Researcher: The site mixes acidic and basic side chains with tryptophans, mostly on loops, so a binder has to satisfy both kinds of charge while covering aromatic surface. The target is a PemK/MazF family toxin from a type II toxin-antitoxin system of Verrucomicrobiota, and the design is an 89-residue minibinder.

Target: MNQWDIVSWQPPGWPEPHPAVIVSHPGRAANKPDVEVILCSTKRAGWKAEAHEVILDEADGLDWPTLCKCDLIYAVSRKALGAKRGHVSDQRKGPLARTLLAAHGWAAWM

Starting binder: MEEARRELREARERYERMTDVREKFRFFIDFMRRMRRILPDTEEARRISRAADKFARIVAGRSADPPWPDEDKLAFIDEILERLERLLF

Predicted complex (target, then binder):
């Protein structure tokens, strides 16, 4: 698995899988049993992305516009992750990284 | 490809005349069941079919999402119809 891969993940108790973006350092993503992910959900047409959300879409390999929710990072076993659905496009890596820092209050310490 | 183009044109004409929201949802779901059998075997066609399946789960209450307002469901249909238009024409 690689950093910025978009994989399928069904959190326990959820009725369907959701896209999850691997945000771990490349070394962890490639080698460690647990990886860090952020969850995505379908973007409703009238929804304005909030400060903690980044829009991903077909350019990232997804099937429709999707909100990547940067305010909660999950630690997940790689065995619980499903098929690769895409990869974050180069144009979206910067916005995702900045939104991750801001959503966790880290940008204030940089 | 001609059959899918004809089906889409006819469906859009009928859909535009509908006023009842629940009728629109059912019509679209039935339309996509027919359409997926005659779409070209392309990645975009498969993506569109998966989007239609998501819509059906939303309408049936079998989605992880909170319930969507009807206007958002209608907008999702419109996006899928636009994608079909781009695929076929």
């Amino acid at each position: 698995m690689n950093q910025w891969d978009i994989v399928s993940w069904q959190p326990p108790g959820w009725p369907e899988p959701h896209p999850a973006v691997i945000v771990s350092h490349p070394g962890r993503a490639a080698n460690k049993p647990d990886v860090e992910v952020i969850l995505c959900s379908t973007k409703r047409a009238g929804w304005k992305a909030e400060a903690h959300e980044v829009i991903l879409d077909e350019a990232d390999g997804l099937d429709w516009p999707t909100l990547c929710k940067c305010d909660l990072i999950y630690a997940v076993s790689r065995k619980a992750l499903g098929a690769k659905r895409g990869h974050v496009s180069d144009q979206r890596k910067g916005p995702l990284a900045r939104t991750l820092l801001a959503a966790h209050g880290w940008a204030a310490w940089m | 490809m001609e059959e899918a183009r004809r089906e889409l044109r006819e469906a859009r004409e009928r859909y535009e005349r509908m006023t009842d929201v629940r009728e629109k949802f059912r019509f679209f779901i039935d339309f996509m069941r027919r359409m997926r059998r005659i779409l070209p075997d392309t990645e975009e066609a498969r993506r569109i079919s998966r989007a239609a399946d998501k819509f059906a789960r939303i309408v049936a209450g079998r989605s992880a999402d909170p319930p969507w307002p009807d206007e958002d469901k209608l907008a999702f249909i419109d996006e899928i119809l636009e994608r079909l238009e781009r695929l076929l024409f």

Modeller: All the structures and binding outcomes here are computed predictions, not measurements. Each step edits the current lead and is compared with it.

Researcher: What does R83Y do, in the binder's helix 4?

Modeller: It is computed to be strongly unfavorable. Arg83 forms a salt bridge with the target's Glu58 and a hydrogen bond to the backbone of its Asp63. With tyrosine there is no reliable bound pose, plausibly because a neutral ring cannot replace that long, charged hydrogen-bond donor.

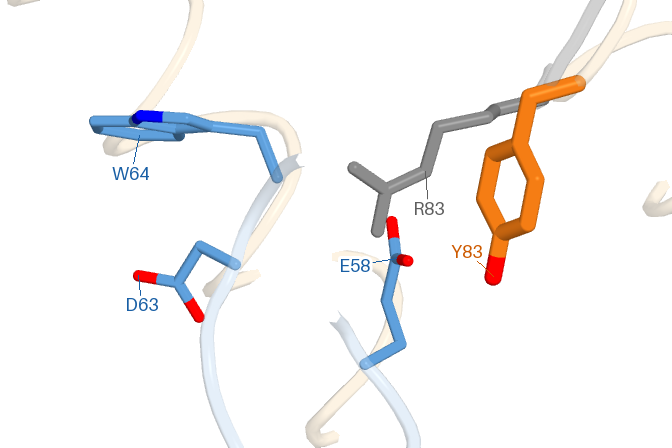
R83Y laid onto the earlier pose, with the old side chain gray, the new one orange, and the target's Glu58, Asp63 and Trp64 blue. These views use one predicted model apiece and draw its polar contacts as dashes; the discussion ignores those that don't recur across predictions.

Researcher: And A51P, in helix 3?

Modeller: That is computed to be favorable and becomes the current lead. Ala51 touches only the target's Trp64, while the proline ring rests against its Asp63 too. Nearby, the binder's Lys54 shifts its packing from the target's Trp64 to Glu16, Arg57 also settles against Glu16, and Pro69 meets the target's Arg44. The binder's Arg47 loses its packing on Asp63, and its Ala64 loses a backbone hydrogen bond to Glu16. Proline usually strains a helix, but here the altered fit seems to outweigh that.

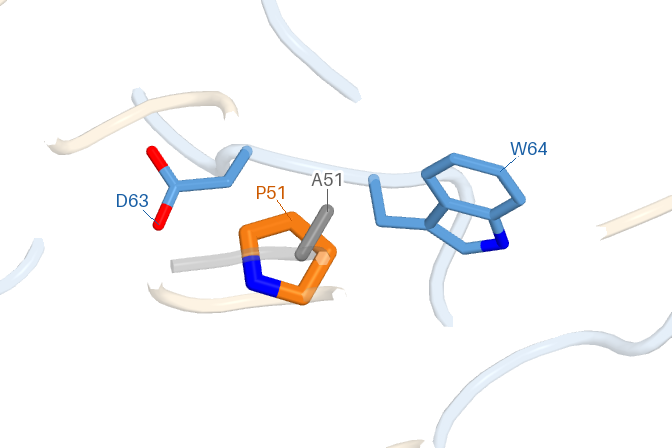
A51P beside the target's Asp63 and Trp64.

Researcher: What about K54A, further along that helix?

Modeller: The computed effect is very unfavorable. Lys54 lies against the target's Glu16 and pairs with its charge. Alanine has neither the reach nor the charge, which probably explains why no dependable complex emerges.

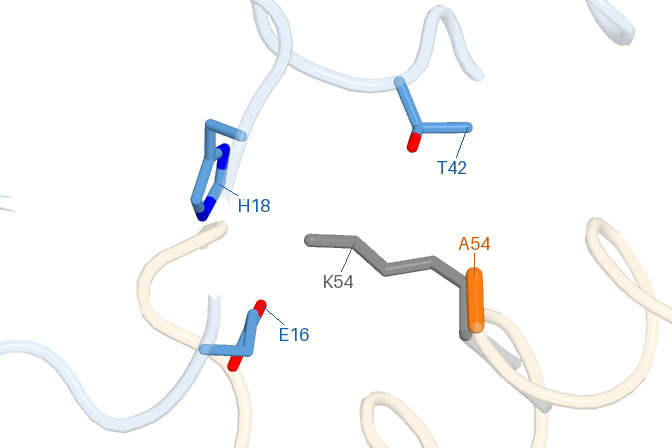
K54A with the target's Glu16, His18 and Thr42.

Researcher: How does R62K fare, in the loop between helices 3 and 4?

Modeller: It is computed to be neutral, so the current lead keeps arginine. Either side chain only grazes the target's Pro15 and Glu16, leaving little to gain or lose.

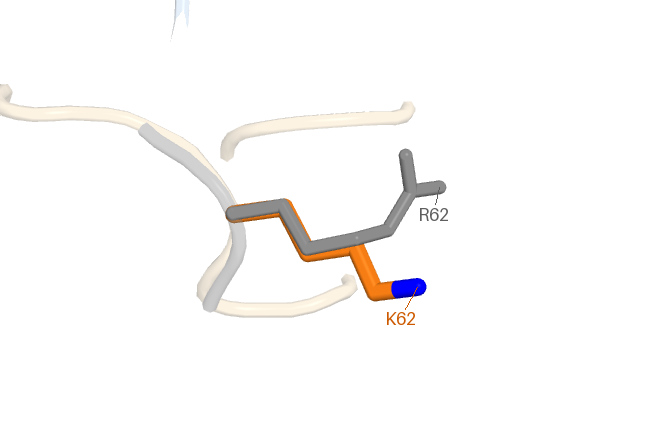
R62K, with no target residue near enough to be drawn.

Researcher: And A75K, in helix 4?

Modeller: The prediction is essentially unchanged, and Ala75 stays. Alanine hardly reaches the target's Ala45, whereas lysine packs against it. That extra touch from a flexible side chain apparently adds little.

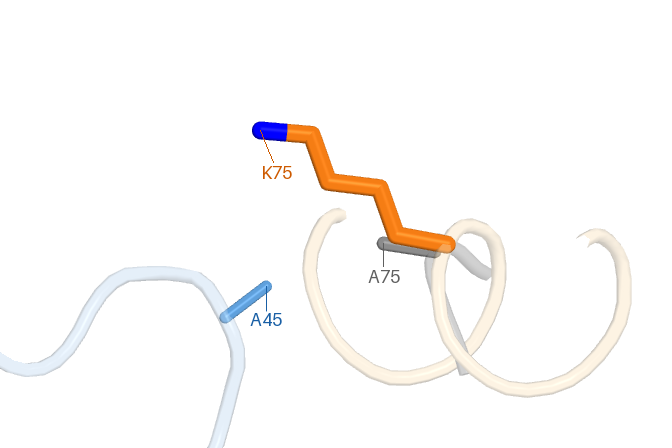
A75K next to the target's Ala45.

Researcher: What happens with R50K, in helix 3?

Modeller: It is computed to be highly unfavorable. Arg50 makes a salt bridge with the target's Asp63, and the lysine variant cannot be placed with confidence. Since the charge is retained, the pairing likely depends on arginine's extra reach or its flat guanidinium group, which can donate several hydrogen bonds.

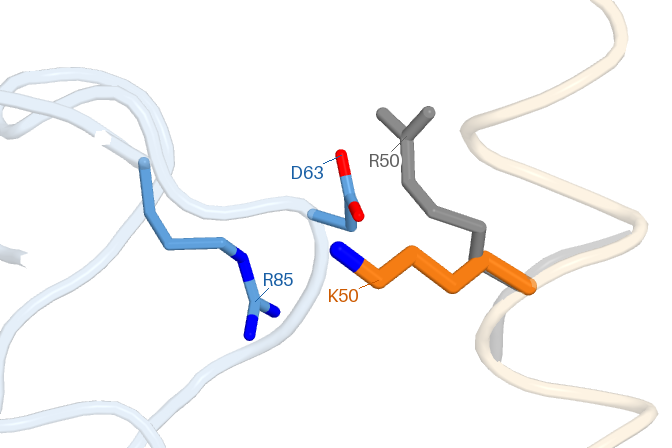
R50K superimposed on the earlier pose, with the target's Asp63 and Arg85.

Researcher: What does A64D do in the binder's loop?

Modeller: This edit is computed to be favorable, and it joins Pro51 in the current lead. In the preceding lead, Ala64 rests only on the target's Trp14. Aspartate also packs against the target's Pro15 and His18, hydrogen bonds to His18, and restores the bond from the binder's backbone to Glu16. It does put a negative charge near Glu16, but the added contacts appear to more than pay for that.

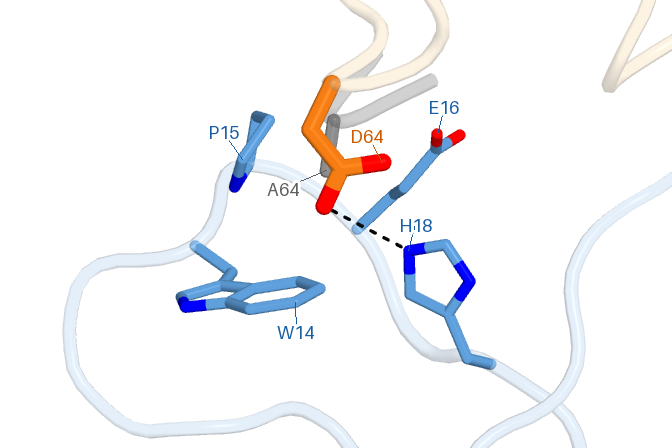
A64D among the target's Trp14, Pro15, Glu16 and His18.

Researcher: And D72N, in helix 4?

Modeller: Strongly unfavorable, as computed. Asp72 packs against the target's Arg44, forms a salt bridge with it, and hydrogen bonds to the backbone of its Gly46. Asparagine is almost the same shape yet yields no trustworthy pose, which points to the charged carboxylate as the necessary feature.

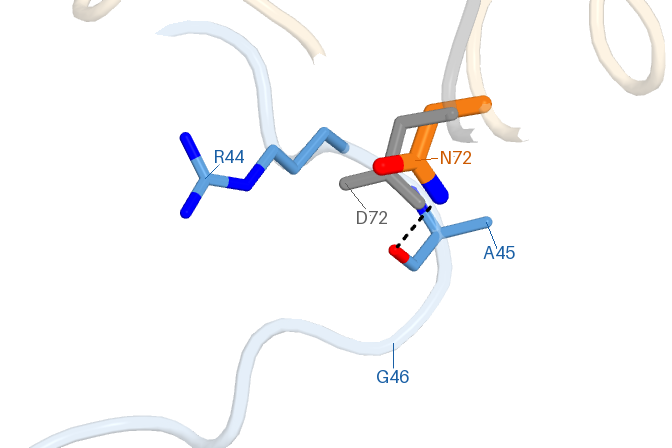
D72N with the target's Arg44, Ala45 and Gly46.

Researcher: Back at binder position 83, how does R83W do?

Modeller: It is computed to be very unfavorable. In the current lead, Arg83 lies against the target's Trp64 as well as bonding to Glu58 and the Asp63 backbone. Tryptophan might seem a natural partner for another tryptophan, but like tyrosine it leaves the binding mode unresolved. Aromatic bulk seems a poor substitute for arginine's polar contacts.

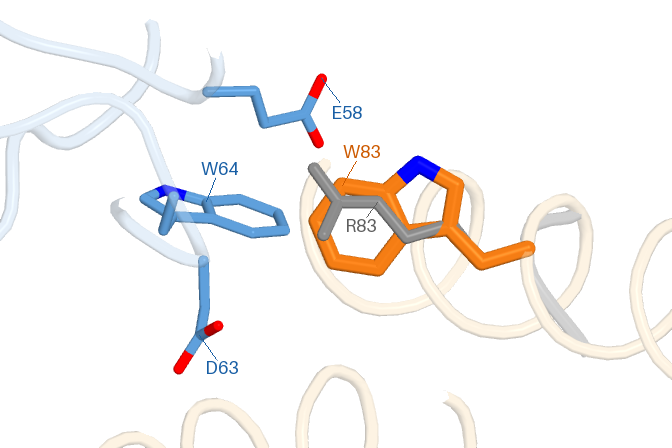
R83W overlaid on the earlier pose, near the target's Glu58, Asp63 and Trp64.

Researcher: What about D64Y in the loop?

Modeller: The computed outcome is sharply unfavorable. The binder's Asp64 nestles among the target's Trp14, Pro15 and His18, and with tyrosine no convincing complex forms. Alanine and aspartate are both accommodated, so the ring is probably too large for this spot.

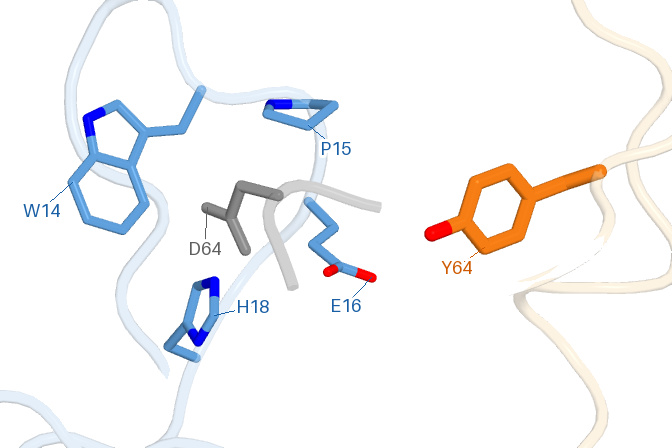
D64Y placed on the earlier pose, with the target's Trp14, Pro15, Glu16 and His18.

Researcher: And its neighbor, with S63L?

Modeller: That too is computed to be strongly unfavorable. The binder's Ser63 hydrogen bonds to the target's Glu16, while the leucine variant has no well-defined pose. Leucine removes the hydroxyl and puts a larger, oily group beside a carboxylate, and either change could be responsible.

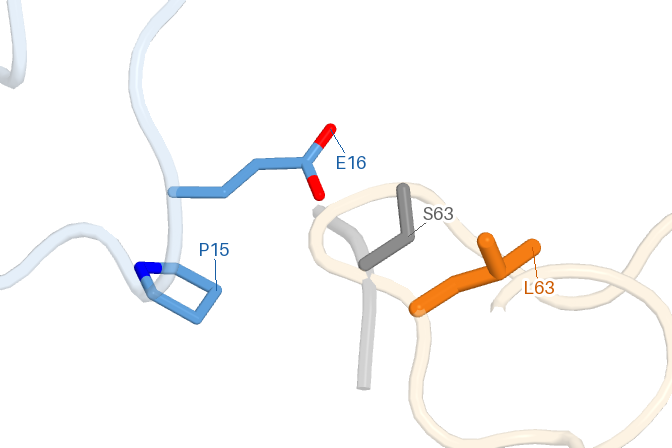
S63L near the target's Pro15 and Glu16.

Researcher: What does R62E do, reversing a charge in the same loop?

Modeller: It is computed to make no real difference and is not kept. Glutamate just brushes the target's Pro15 and loses arginine's faint contact with Glu16. The backbone hydrogen bond from the binder's Asp64 to Glu16 also disappears, without evident cost. Together with the lysine result, this suggests position 62 lies outside the working interface.

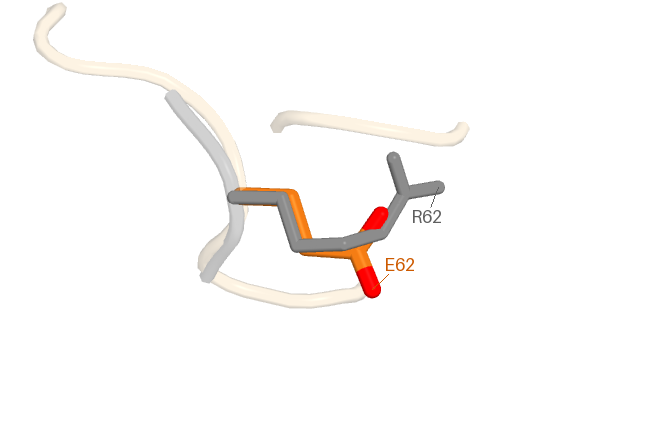
R62E, with no target residue close enough to appear.

Researcher: How about D72T, in helix 4?

Modeller: The edit is computed to be heavily unfavorable. Asp72's links to the target's Arg44 and Gly46 give way to an uncertain pose. Threonine, like asparagine, can hydrogen bond but has no charge, reinforcing the inference that Arg44 needs an acidic partner.

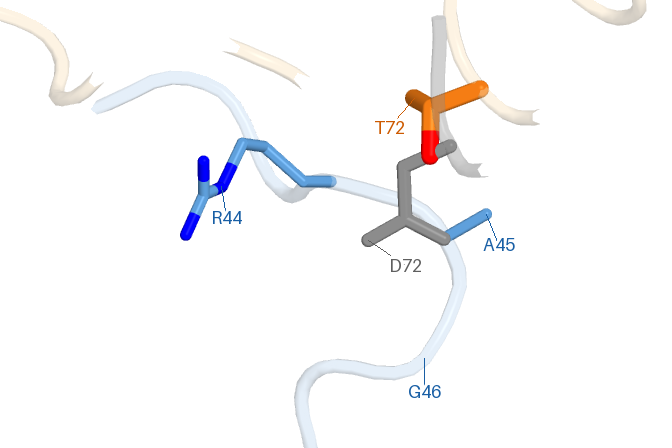
D72T beside the target's Arg44, Ala45 and Gly46.

Researcher: And R47Q, in helix 3?

Modeller: Very unfavorable in the computation. In the current lead, Arg47 again lies against the target's Asp63, though without a salt bridge, and glutamine gives no credible bound arrangement. That modest contact does not explain so large a drop. Losing positive charge near Asp63 may contribute.

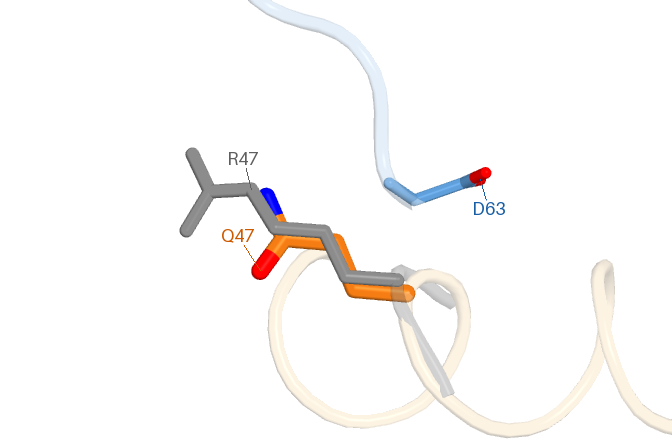
R47Q with the target's Asp63.

Researcher: What happens with D65E, in the loop?

Modeller: It is computed to be favorable and is carried into the current lead. The binder's Asp65 sits close to the like charge of the target's Glu16. Glutamate, one methylene longer, instead packs against the target's Ser41 and hydrogen bonds to the backbone of Thr42. The extra length seems to turn a repulsion into a useful contact.

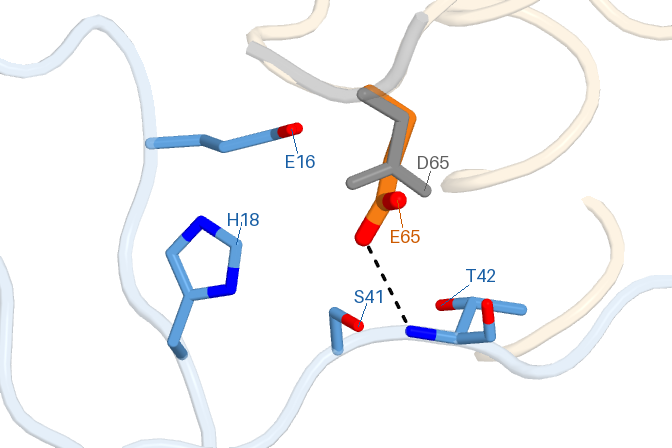
D65E with the target's Glu16, His18, Ser41 and Thr42.

Researcher: And P51Y, in helix 3?

Modeller: That is computed to be strongly unfavorable, so proline stays. Tyrosine still touches the target's Trp64 but gives up proline's contact with Asp63. The binder's Lys54 moves its packing from Glu16 back to Trp64, and its Phe76 gains contact with the target's Thr42. The binder also loses hydrogen bonds from its Asp64 backbone to Glu16 and from Asp72 to the target's Gly46. The large ring probably shifts the seating of both helices.

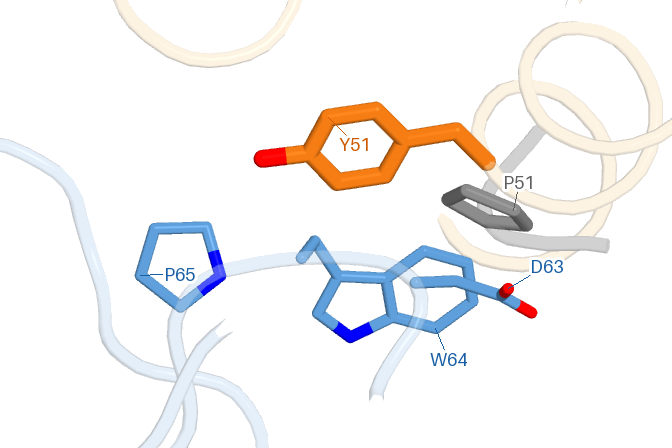
P51Y against the target's Asp63, Trp64 and Pro65.

Researcher: Which design comes out best overall?

Modeller: The one carrying A51P/A64D/D65E. It has a confidently modelled interface and is computed to be far more favorable than the start.

Final binder: MEEARRELREARERYERMTDVREKFRFFIDFMRRMRRILPDTEEARRISRPADKFARIVAGRSDEPPWPDEDKLAFIDEILERLERLLF

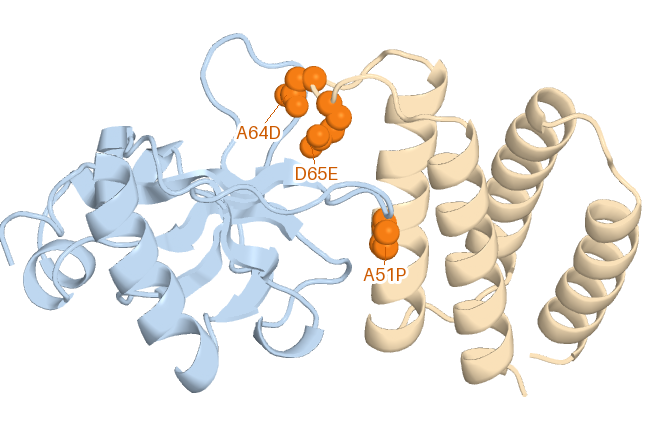
The final complex, with the target pale blue, the binder pale orange, and side chains that differ from the start shown as orange spheres.

Researcher: So what does this target want from a binder?

Modeller: The predictions favor matched charges around closely fitted packing. Near the target's Asp63, they favor arginine at binder positions 47, 50 and 83. Arg83's salt bridge to Glu58 is absent from the final model, so its backbone hydrogen bond and its packing on the target's Trp64 may matter more. That tryptophan is also covered by the binder's compact Pro51 and by Phe76, Glu79 and Ile80, though those three are untested.

The target's Glu16 is best met by Lys54 and the small hydroxyl of Ser63, with the untested Arg57 adding a salt bridge. The target's Arg44 calls for a carboxylate at binder position 72, with Trp68 and Pro69 packed alongside. In the binder's loop, the predictions favor a short acid at 64 to bond with His18 and a longer one at 65 to reach the Thr42 backbone.

Binder positions 62 and 75 look tolerant, with little to gain from the edits tried. The predictions argue against large aromatics at 51, 64 and 83, leucine at 63, removing the charge at 47, 54 or 72, and assuming that lysine can stand in for arginine at 50.